How does a small protein hold on to a surface crowded with positive charge? This site, on a winged helix-turn-helix transcriptional regulator from an Acidobacteriota bacterium, mixes lysines and arginines with aromatic and aliphatic side chains. A binder has to cover the greasy parts while leaving the charged tips either wet or paired.

Target sequence: MGVLRTEPKKKSVMSQEEYITLFSILRDAKEISKTKHTFYDLEDSENVITTKKKFQFIAQKESIDVIVRRVRGTNSLSFTFPKSSRKSYSRRTRISSEECKKRILTVLEGAQSPMRKNEIIRAAGISGSTWNTRIKELLDEGCVSREGQRRETRYTFVKWL

The starting design is an acidic, 63-residue minibinder with two helices: EEDDEEDWPEELRQEWDDLLDEFDEFEENDGGSDPEGWEKLMEKFYDLIDKIEDYEDDDDDDD

Structure prediction before any mutation:
């Protein structure tokens, strides 16, 4: 007589539910840290480096100023919440959304002809991920017009913000 | 206490910041109803973590 044995499939990425849970842990840790030291004890299935990066990423995304460190010789992370905002630990954003839009419009306004995405990104000094949302906003606001398809897509200045 | 992010090369720091920006865009653009978009973002995140780990393992092998 055999018995059906099951194992979980290889795990996919962090779920939205996990994200919310880790965020809640950070918020609780911040409140508790006013009076006590706070730690997160990893489960055997959790990778310490990955989990540390998850907390760091979530903290920066949610604007929580925290230092996450592995406790040497243990399977635990510690949280330290600085009392005042300090340099560098918050999200390293070089360009605000308004500055990014202004750069795109400046490049297009000065252009002799419609420009492709890669030309604009290079001239404006912005990233491709920043481009995707900012150009969508500029199109929706009527500041830029778009012609062509896929790699032949070109953009033209219409008006300022 | 010191910030681990200060040790990363500029390329990895830029990818990390870009991913945070991409996540903001995802949330502004109806993120709660796009589970496939969530998975793609998180795959990029895990790929970035792998790059950071590889950097930390590789950095002293110059001859």
């Amino acid at each position: 007589m055999g018995v059906l044995r099951t194992e979980p499939k290889k795990k996919s990425v962090m779920s939205q539910e996990e994200y919310i849970t880790l965020f809640s842990i950070l918020r609780d840790a911040k409140e508790i840290s006013k009076t006590k030291h706070t730690f997160y004890d990893l489960e055997d299935s959790e990778n310490v480096i990955t989990t540390k990066k998850k907390f760091q990423f979530i903290a920066q995304k949610e604007s929580i100023d925290v230092i996450v460190r592995r406790v040497r010789g243990t399977n635990s992370l510690s949280f330290t919440f600085p009392k005042s905002s300090r340099k560098s630990y918050s999200r390293r954003t070089r360009i605000s959304s308004e500055e990014c839009k202004k750069r795109i419009l400046t490049v297009l306004e000065g252009a002799q002809s419609p420009m492709r995405k890669n030309e604009i990104i290079r001239a404006a000094g912005i990233s491709g991920s920043t481009w995707n949302t900012r150009i969508k906003e500029l199109l929706d606001e009527g500041c830029v017009s778009r012609e062509g398809q896929r790699r032949e897509t070109r953009y033209t200045f219409v008006k300022w913000l | 206490e010191e910030d681990d992010e200060e040790d990363w090369p500029e390329e990895l720091r830029q990818e990390w910041d870009d991913l945070l920006d991409e996540f903001d865009e995802f949330e502004e653009n109806d993120g709660g109803s796009d589970p496939e978009g969530w998975e793609k973002l998180m795959e990029k995140f895990y790929d970035l973590i792998d790059k950071i780990e590889d950097y930390e393992d590789d950095d002293d092998d110059d001859d």

All structures and effects on binding described here are computed predictions, not laboratory measurements. Each variant makes one or more swaps in the binder and is compared with the reference, the best design up to that point.

## Positions 1 and 28

Q: Should I expect E to S at position 1, with E to K at position 28, to leave binding intact or change it?

A: Change it for the better, by prediction. Binder E1, at the tip of the opening loop, only grazes target R69, and S1 has no lasting partner. Position 28, in helix 1, has none before or after. The binder settles differently, and its D18 loses a hydrogen bond to target S127. These contacts don't explain the gain, and neither swap can be credited alone. Both enter the reference.

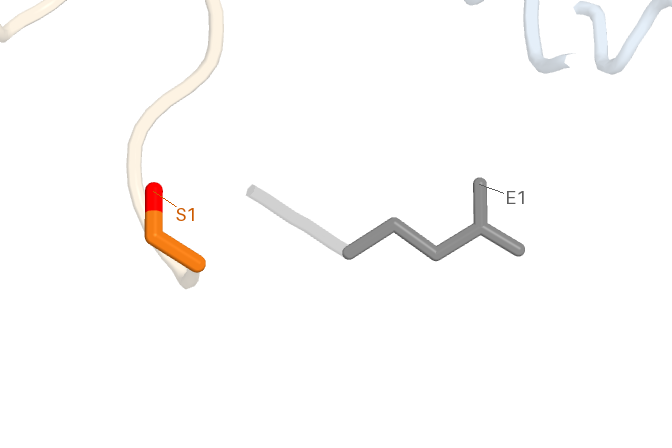
E to S at position 1, with the old side chain gray and the new one orange; target residues, blue in these close-ups, are too distant to appear here. Here and below, any dashes link polar atoms that lie close in one sampled model; the text goes by what most predictions agree on, which may be fewer bonds.

## Serine at position 10

Q: What is the expected affinity change for E to S at position 10?

A: A predicted decrease, so the reference stands. Binder E10, in helix 1, brushes target S129, while serine makes no regular contact. The binder moves, and target R91 loses its packing with binder L20 and its salt bridge with binder D21. The cost may therefore arise away from the swap itself.

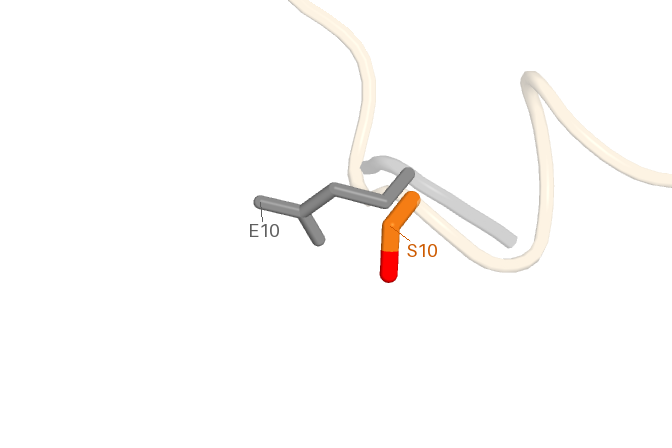
E to S at position 10, with no target residue near enough to draw.

## Isoleucine at position 20

Q: Would L to I at position 20 hurt the binder's modelled grip?

A: Yes, it is predicted to weaken binding, and leucine stays. In helix 1, L20 nestles among target F57, Q60, K61 and R91. Isoleucine misses R91, which also loses its salt bridges with binder D21 and D24 as the binder repositions. Binder W16 stops packing against target Q60, although binder D17 gains a hydrogen bond there. Branching next to the backbone plausibly gives isoleucine a poorer shape for this hollow.

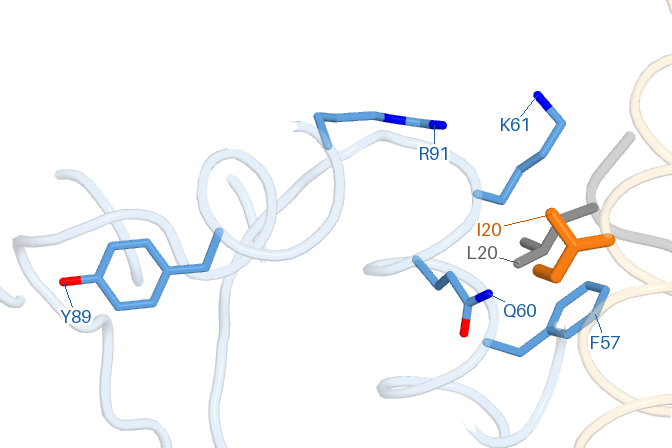
L to I at position 20, with target F57, Q60, K61, Y89 and R91.

## Position 2

Q: What is your best estimate: does E to N at position 2 strengthen, weaken or preserve binding?

A: Preserves it, by the computed estimate. Neither side chain holds on to the target from this loop position, which may be why its charge is dispensable. Elsewhere, binder D17 comes to rest against target Y89 and binder D18 against target R94, without evident benefit. The swap is not kept.

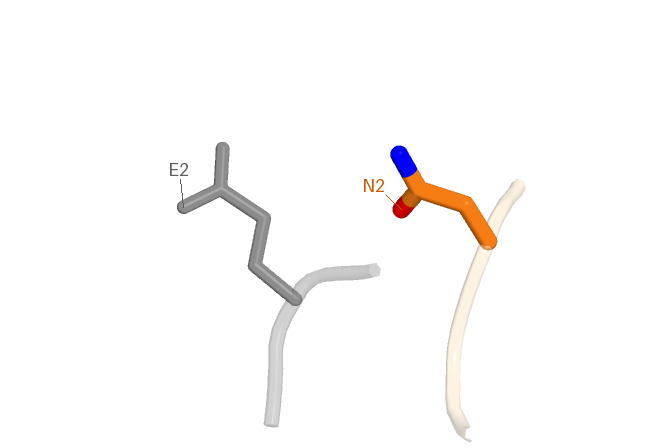
E to N at position 2, with no target residue within drawing range.

## Arginine at position 10

Q: Should I expect E to R at position 10 to boost binding?

A: No, expect a decline. The glutamate's faint contact with target S129 goes, arginine finds no stable partner, and the binder sits differently. Direct contacts explain little here. Since serine also fares worse, the acid may contribute through long-range attraction to the basic target, or by stabilizing the start of helix 1. E10 remains.

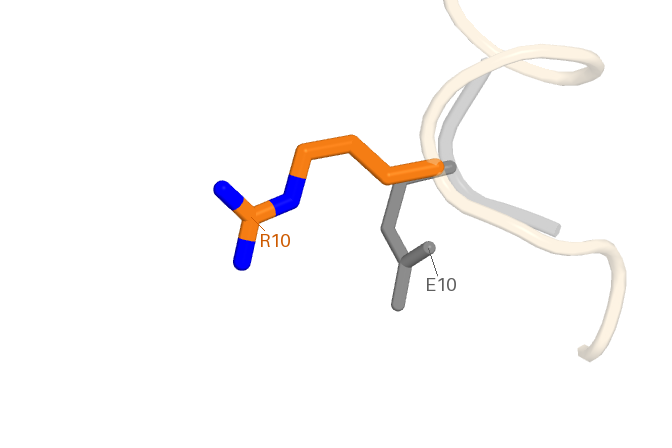
E to R at position 10, with no target residue close enough to show.

## Position 49

Q: Should I expect I to F at position 49 to leave binding intact, or change it?

A: Change it, very much for the worse in the prediction. Binder I49, in helix 2, lies against target K53. With phenylalanine, the binder cannot be placed reliably, so its new contacts are unknown. A reasonable inference is that the rigid ring is too bulky for the space. The swap is dropped.

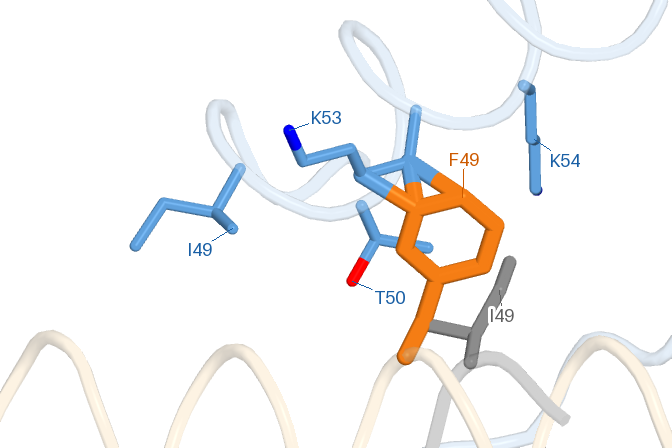
I to F at binder position 49, with the target's I49, T50, K53 and K54.

## Positions 18 and 24

Q: What affinity change is expected for D to A at position 18 together with D to M at position 24?

A: A predicted decrease, and neither swap is kept. In helix 1, D18 forms a salt bridge with target R94, and D24 pairs with target K61 and R91. Alanine holds nothing, while methionine still lies along K61 but cannot pair with its charge. The binder moves, and its W8 leaves target K53. Lost charge pairing is a likely cause, though the share of each swap is unknown.

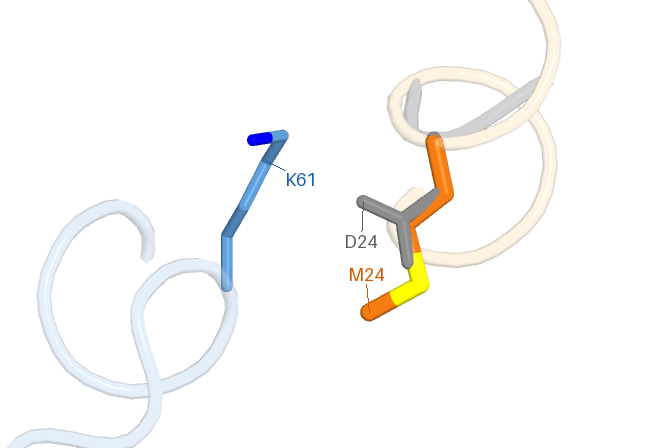
D to M at position 24, with target K61.

## Position 63

Q: Would D to Q at position 63 hurt the binder's predicted grip?

A: No, binding is expected to hold steady. This is the last residue of an acidic tail, and neither aspartate nor glutamine engages the target consistently here. Removing a charge from so many probably matters little. The reference is unchanged.

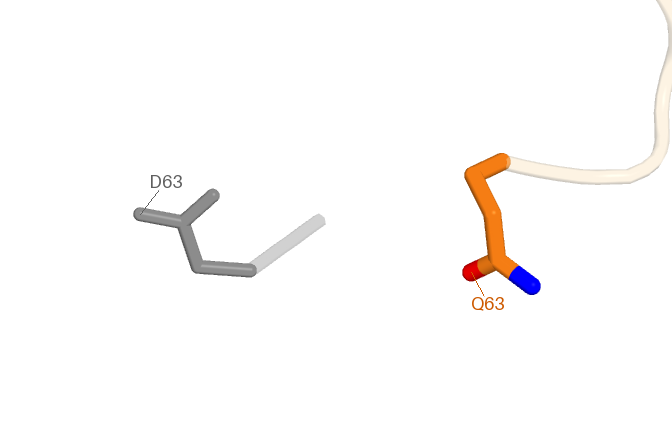
D to Q at position 63, with no target residue near enough to draw.

## Position 5

Q: Could you estimate whether E to I at position 5 strengthens, weakens or preserves binding?

A: Strengthens it, by this prediction. Binder E5 hydrogen-bonds to target Q60, whereas isoleucine leans on target Q56. The binder reseats, and more of its opening loop engages: its D3 meets target I67 and forms a salt bridge with target R86, while its D4 pairs with target K53. A nonpolar anchor may help position those neighbouring acids. This variant becomes the reference.

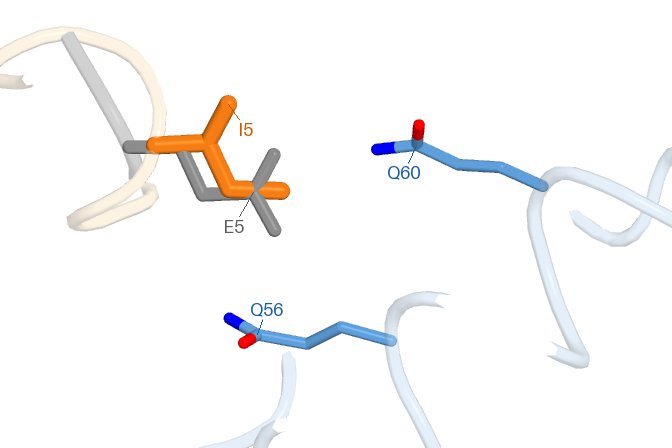
E to I at position 5, with target Q56 and Q60.

## Positions 49 and 63

Q: Should I expect I to V at position 49, plus D to L at position 63, to boost binding?

A: No, expect essentially no change. Valine keeps isoleucine's contact with target K53, suggesting that a smaller branched side chain suffices. In the current reference, the backbone of binder D63 hydrogen-bonds to target Y155. That link disappears with leucine, at no apparent net cost. Neither swap carries forward.

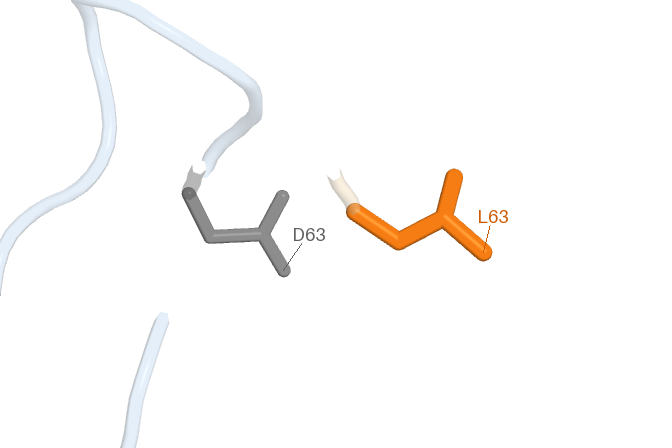
D to L at position 63, with no target residue within drawing range.

## Positions 53 and 61

Q: Should I expect E to A at position 53, with D to N at position 61, to alter binding or leave it intact?

A: Leave it intact, according to the model. Binder E53, in helix 2, rests against target I49, which the shorter alanine only just reaches. Position 61, in the tail, has no settled partner either way. Neither acid appears essential, and the reference stays as it is.

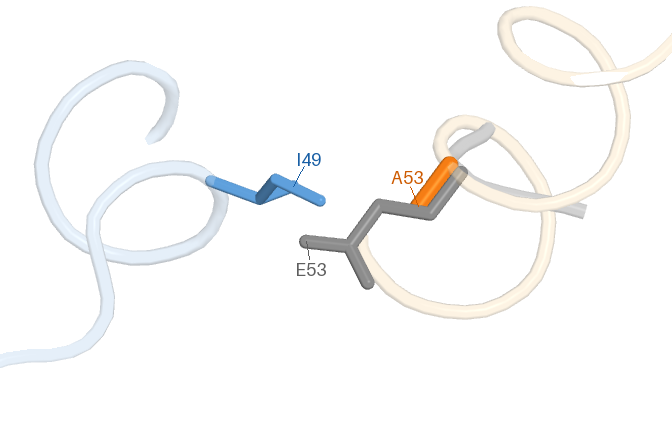
E to A at position 53, with target I49.

## Position 39

Q: What is the expected affinity change for E to D at position 39?

A: None to speak of is predicted. Both acids merely skim target V13 from helix 2. Shortening the side chain keeps its charge and seems to disturb little at this edge of the interface. The reference retains E39.

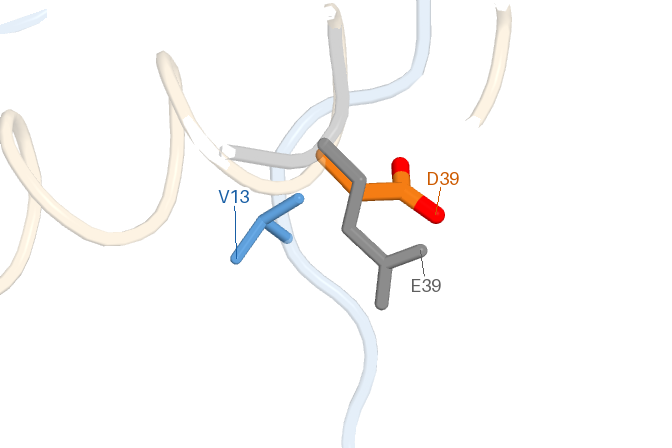
E to D at position 39, with target V13.

## Isoleucine at position 20, alongside I5

Q: With I5 now in the binder, would L to I at position 20 hurt its modelled grip?

A: Yes, predicted binding weakens here too. Isoleucine still meets target F57, Q60 and K61, but gives up leucine's packing and backbone hydrogen bond with target R91. Binder D3 also leaves target I67. Losing R91 in both settings supports the idea that leucine's shape matters, and L20 is retained.

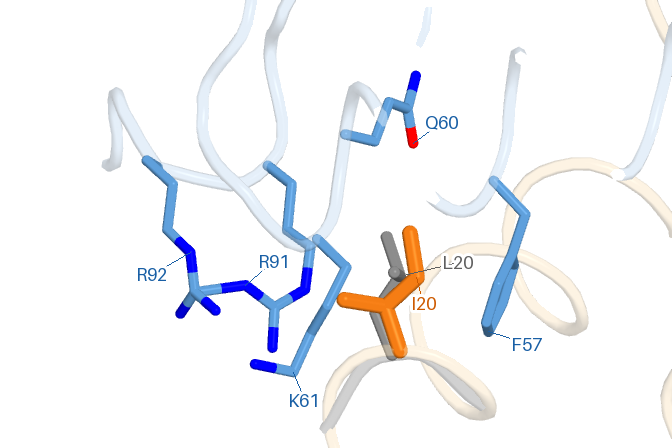
L to I at position 20, with target F57, Q60, K61, R91 and R92.

## Glutamate at position 20

Q: By your best estimate, does L to E at position 20 strengthen, weaken or preserve binding?

A: Weakens it greatly, by the computed estimate. The model finds no trustworthy arrangement of the complex. An acid might seem suited to target K61 and R91, but leucine also covers the ring of target F57. Burying a carboxylate there probably costs more in lost hydration than nearby charges repay. The swap is discarded.

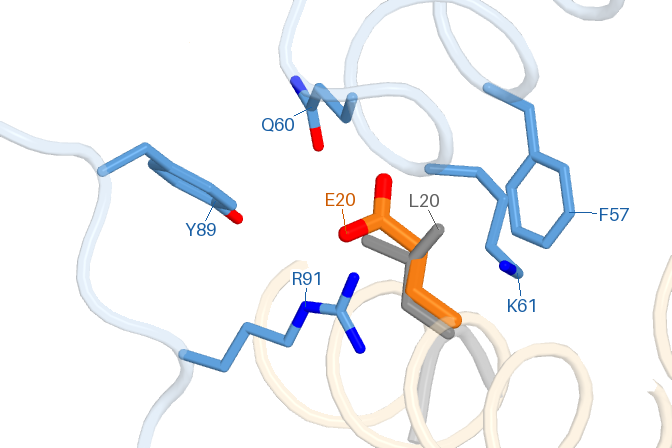
L to E at position 20, overlaid on the reference, with target F57, Q60, K61, Y89 and R91.

## Position 23

Q: Should I expect F to L at position 23 to boost binding?

A: No, expect about the same. Binder F23, in helix 1, touches target Y19, F57 and K61, while leucine keeps only K61. The contacts don't explain why losing the aromatic partners costs so little, though other binder residues may cover F57 well enough. The reference keeps F23.

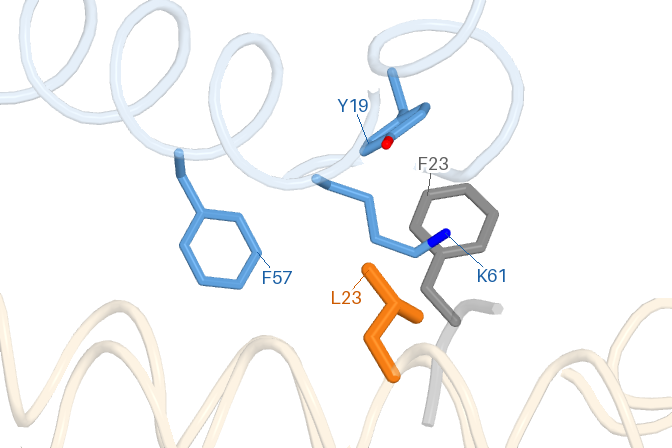
F to L at position 23, with target Y19, F57 and K61.

## Position 11

Q: Should I expect E to L at position 11 to leave binding intact, or change it?

A: Change it for the worse, as modelled. Neither residue has a lasting target partner from this spot in helix 1, yet the binder moves and its D3 parts from target I67. Local contacts offer no explanation. Trading an acid for a greasy side chain may reduce attraction to the basic target. E11 stays.

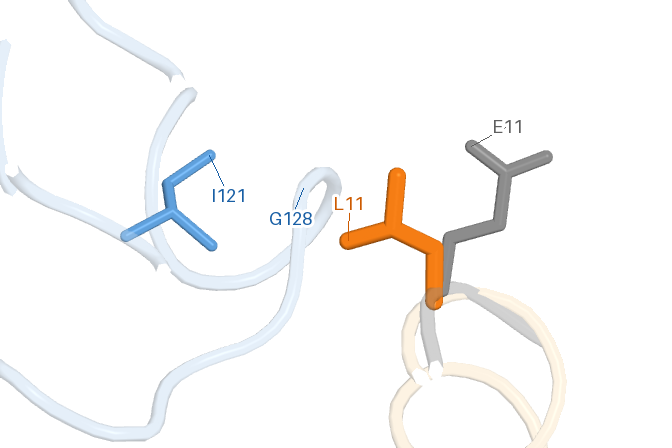
E to L at position 11, with target I121 and G128.

## Position 53

Q: What affinity change is expected for E to A at position 53 on its own?

A: Little or none is predicted. Alanine gives up the glutamate's contact with target I49 and gains no other. With no second swap to mask an effect, this suggests that the contact contributes little. The reference stands.

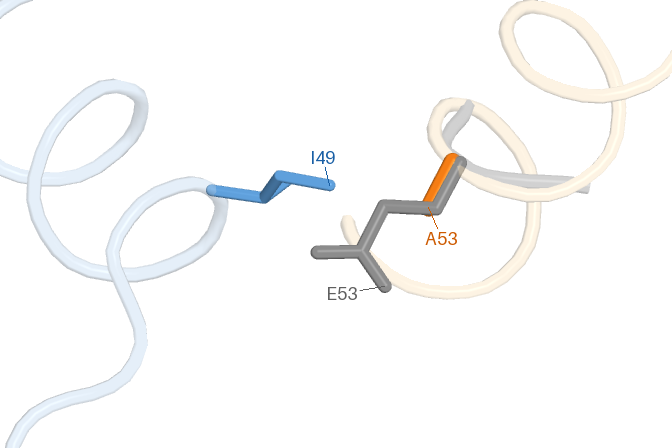
E to A at position 53, shown beside target I49.

## Positions 49 and 53

Q: Would I to V at position 49, combined with E to V at position 53, hurt the binder's predicted grip?

A: No, modelled binding holds steady. Binder V49 still sits against target K53, while binder V53 only brushes target I49, where glutamate makes fuller contact. This stretch of helix 2 seems to accept small nonpolar residues without gaining from them. Neither swap is adopted.

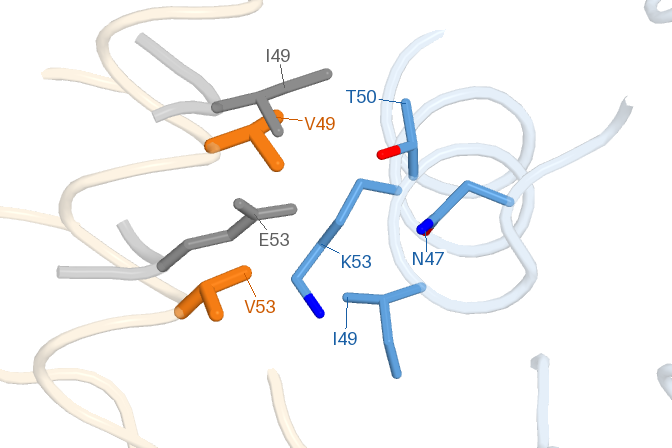
I to V at position 49 and E to V at position 53, with target N47, I49, T50 and K53.

## Positions 5 and 38

Q: Could you estimate whether I to E at position 5, with W to Y at position 38, strengthens, weakens or preserves binding?

A: Weakens it sharply, by prediction, and no dependable placement emerges. In the reference, binder I5 leans on target Q56. Binder W38, in helix 2, spreads over target S15, Q16 and Y19 and hydrogen-bonds to the backbone of target M14. Restoring E5 undoes an earlier gain, but the earlier reference with E5 still docks and differs from this variant only at position 38. That points to a further cost from tyrosine, perhaps because it matches neither the indole's breadth nor its hydrogen-bond geometry. Neither swap is kept.

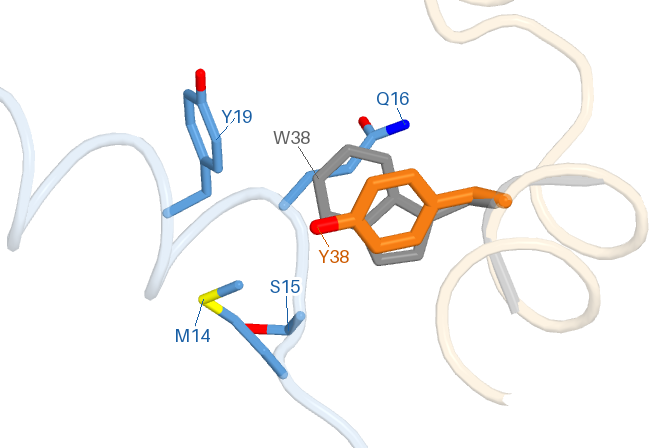
W to Y at position 38, overlaid on the reference, with target M14, S15, Q16 and Y19.

## The resulting design

The best design overall carries E to S at position 1, E to I at position 5 and E to K at position 28. It is predicted to bind far better than the start, with a confidently modelled interface.

Final sequence: SEDDIEDWPEELRQEWDDLLDEFDEFEKNDGGSDPEGWEKLMEKFYDLIDKIEDYEDDDDDDD

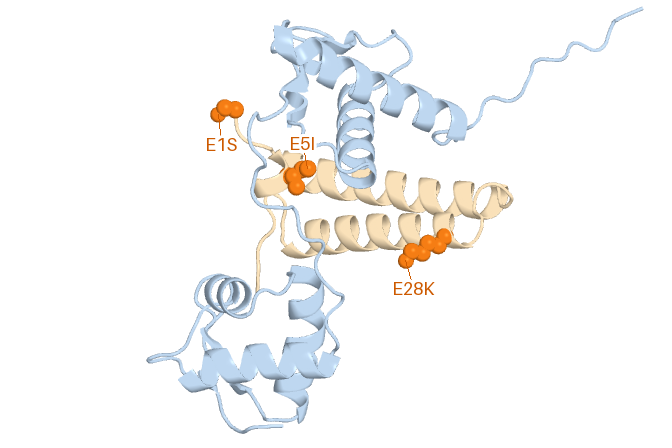
The whole final complex, with the target pale blue, the binder pale orange and side chains that differ from the start as orange spheres.

## What this target wants

The predictions favor a nonpolar core bordered by acids. Binder W16, L19, L20, F23 and F45 gather around target F57, while binder W38, M42 and Y46 cover the target's stretch from V13 to Y19, though most of these positions are untested. Among the side chains tried, the binder does best with leucine at 20 and apparently with tryptophan at 38. Position 49 suits isoleucine or valine, and position 23 accepts phenylalanine or leucine.

Around that core, the favored design pairs binder D21, D24 and E27 with the target's K61 and R91 patch. Isoleucine at binder position 5 rests on target Q56, with binder D3 and D4 reaching target R86, K52 and K53. Binder positions 2, 39, 53, 61 and 63 tolerate the swaps tried.

The predictions argue against isoleucine or an acid at binder position 20, a bulky ring at 49, and removing the acids at 18 and 24 together. They also favor keeping glutamate at 10 and 11, even though these residues make little or no direct contact with the target.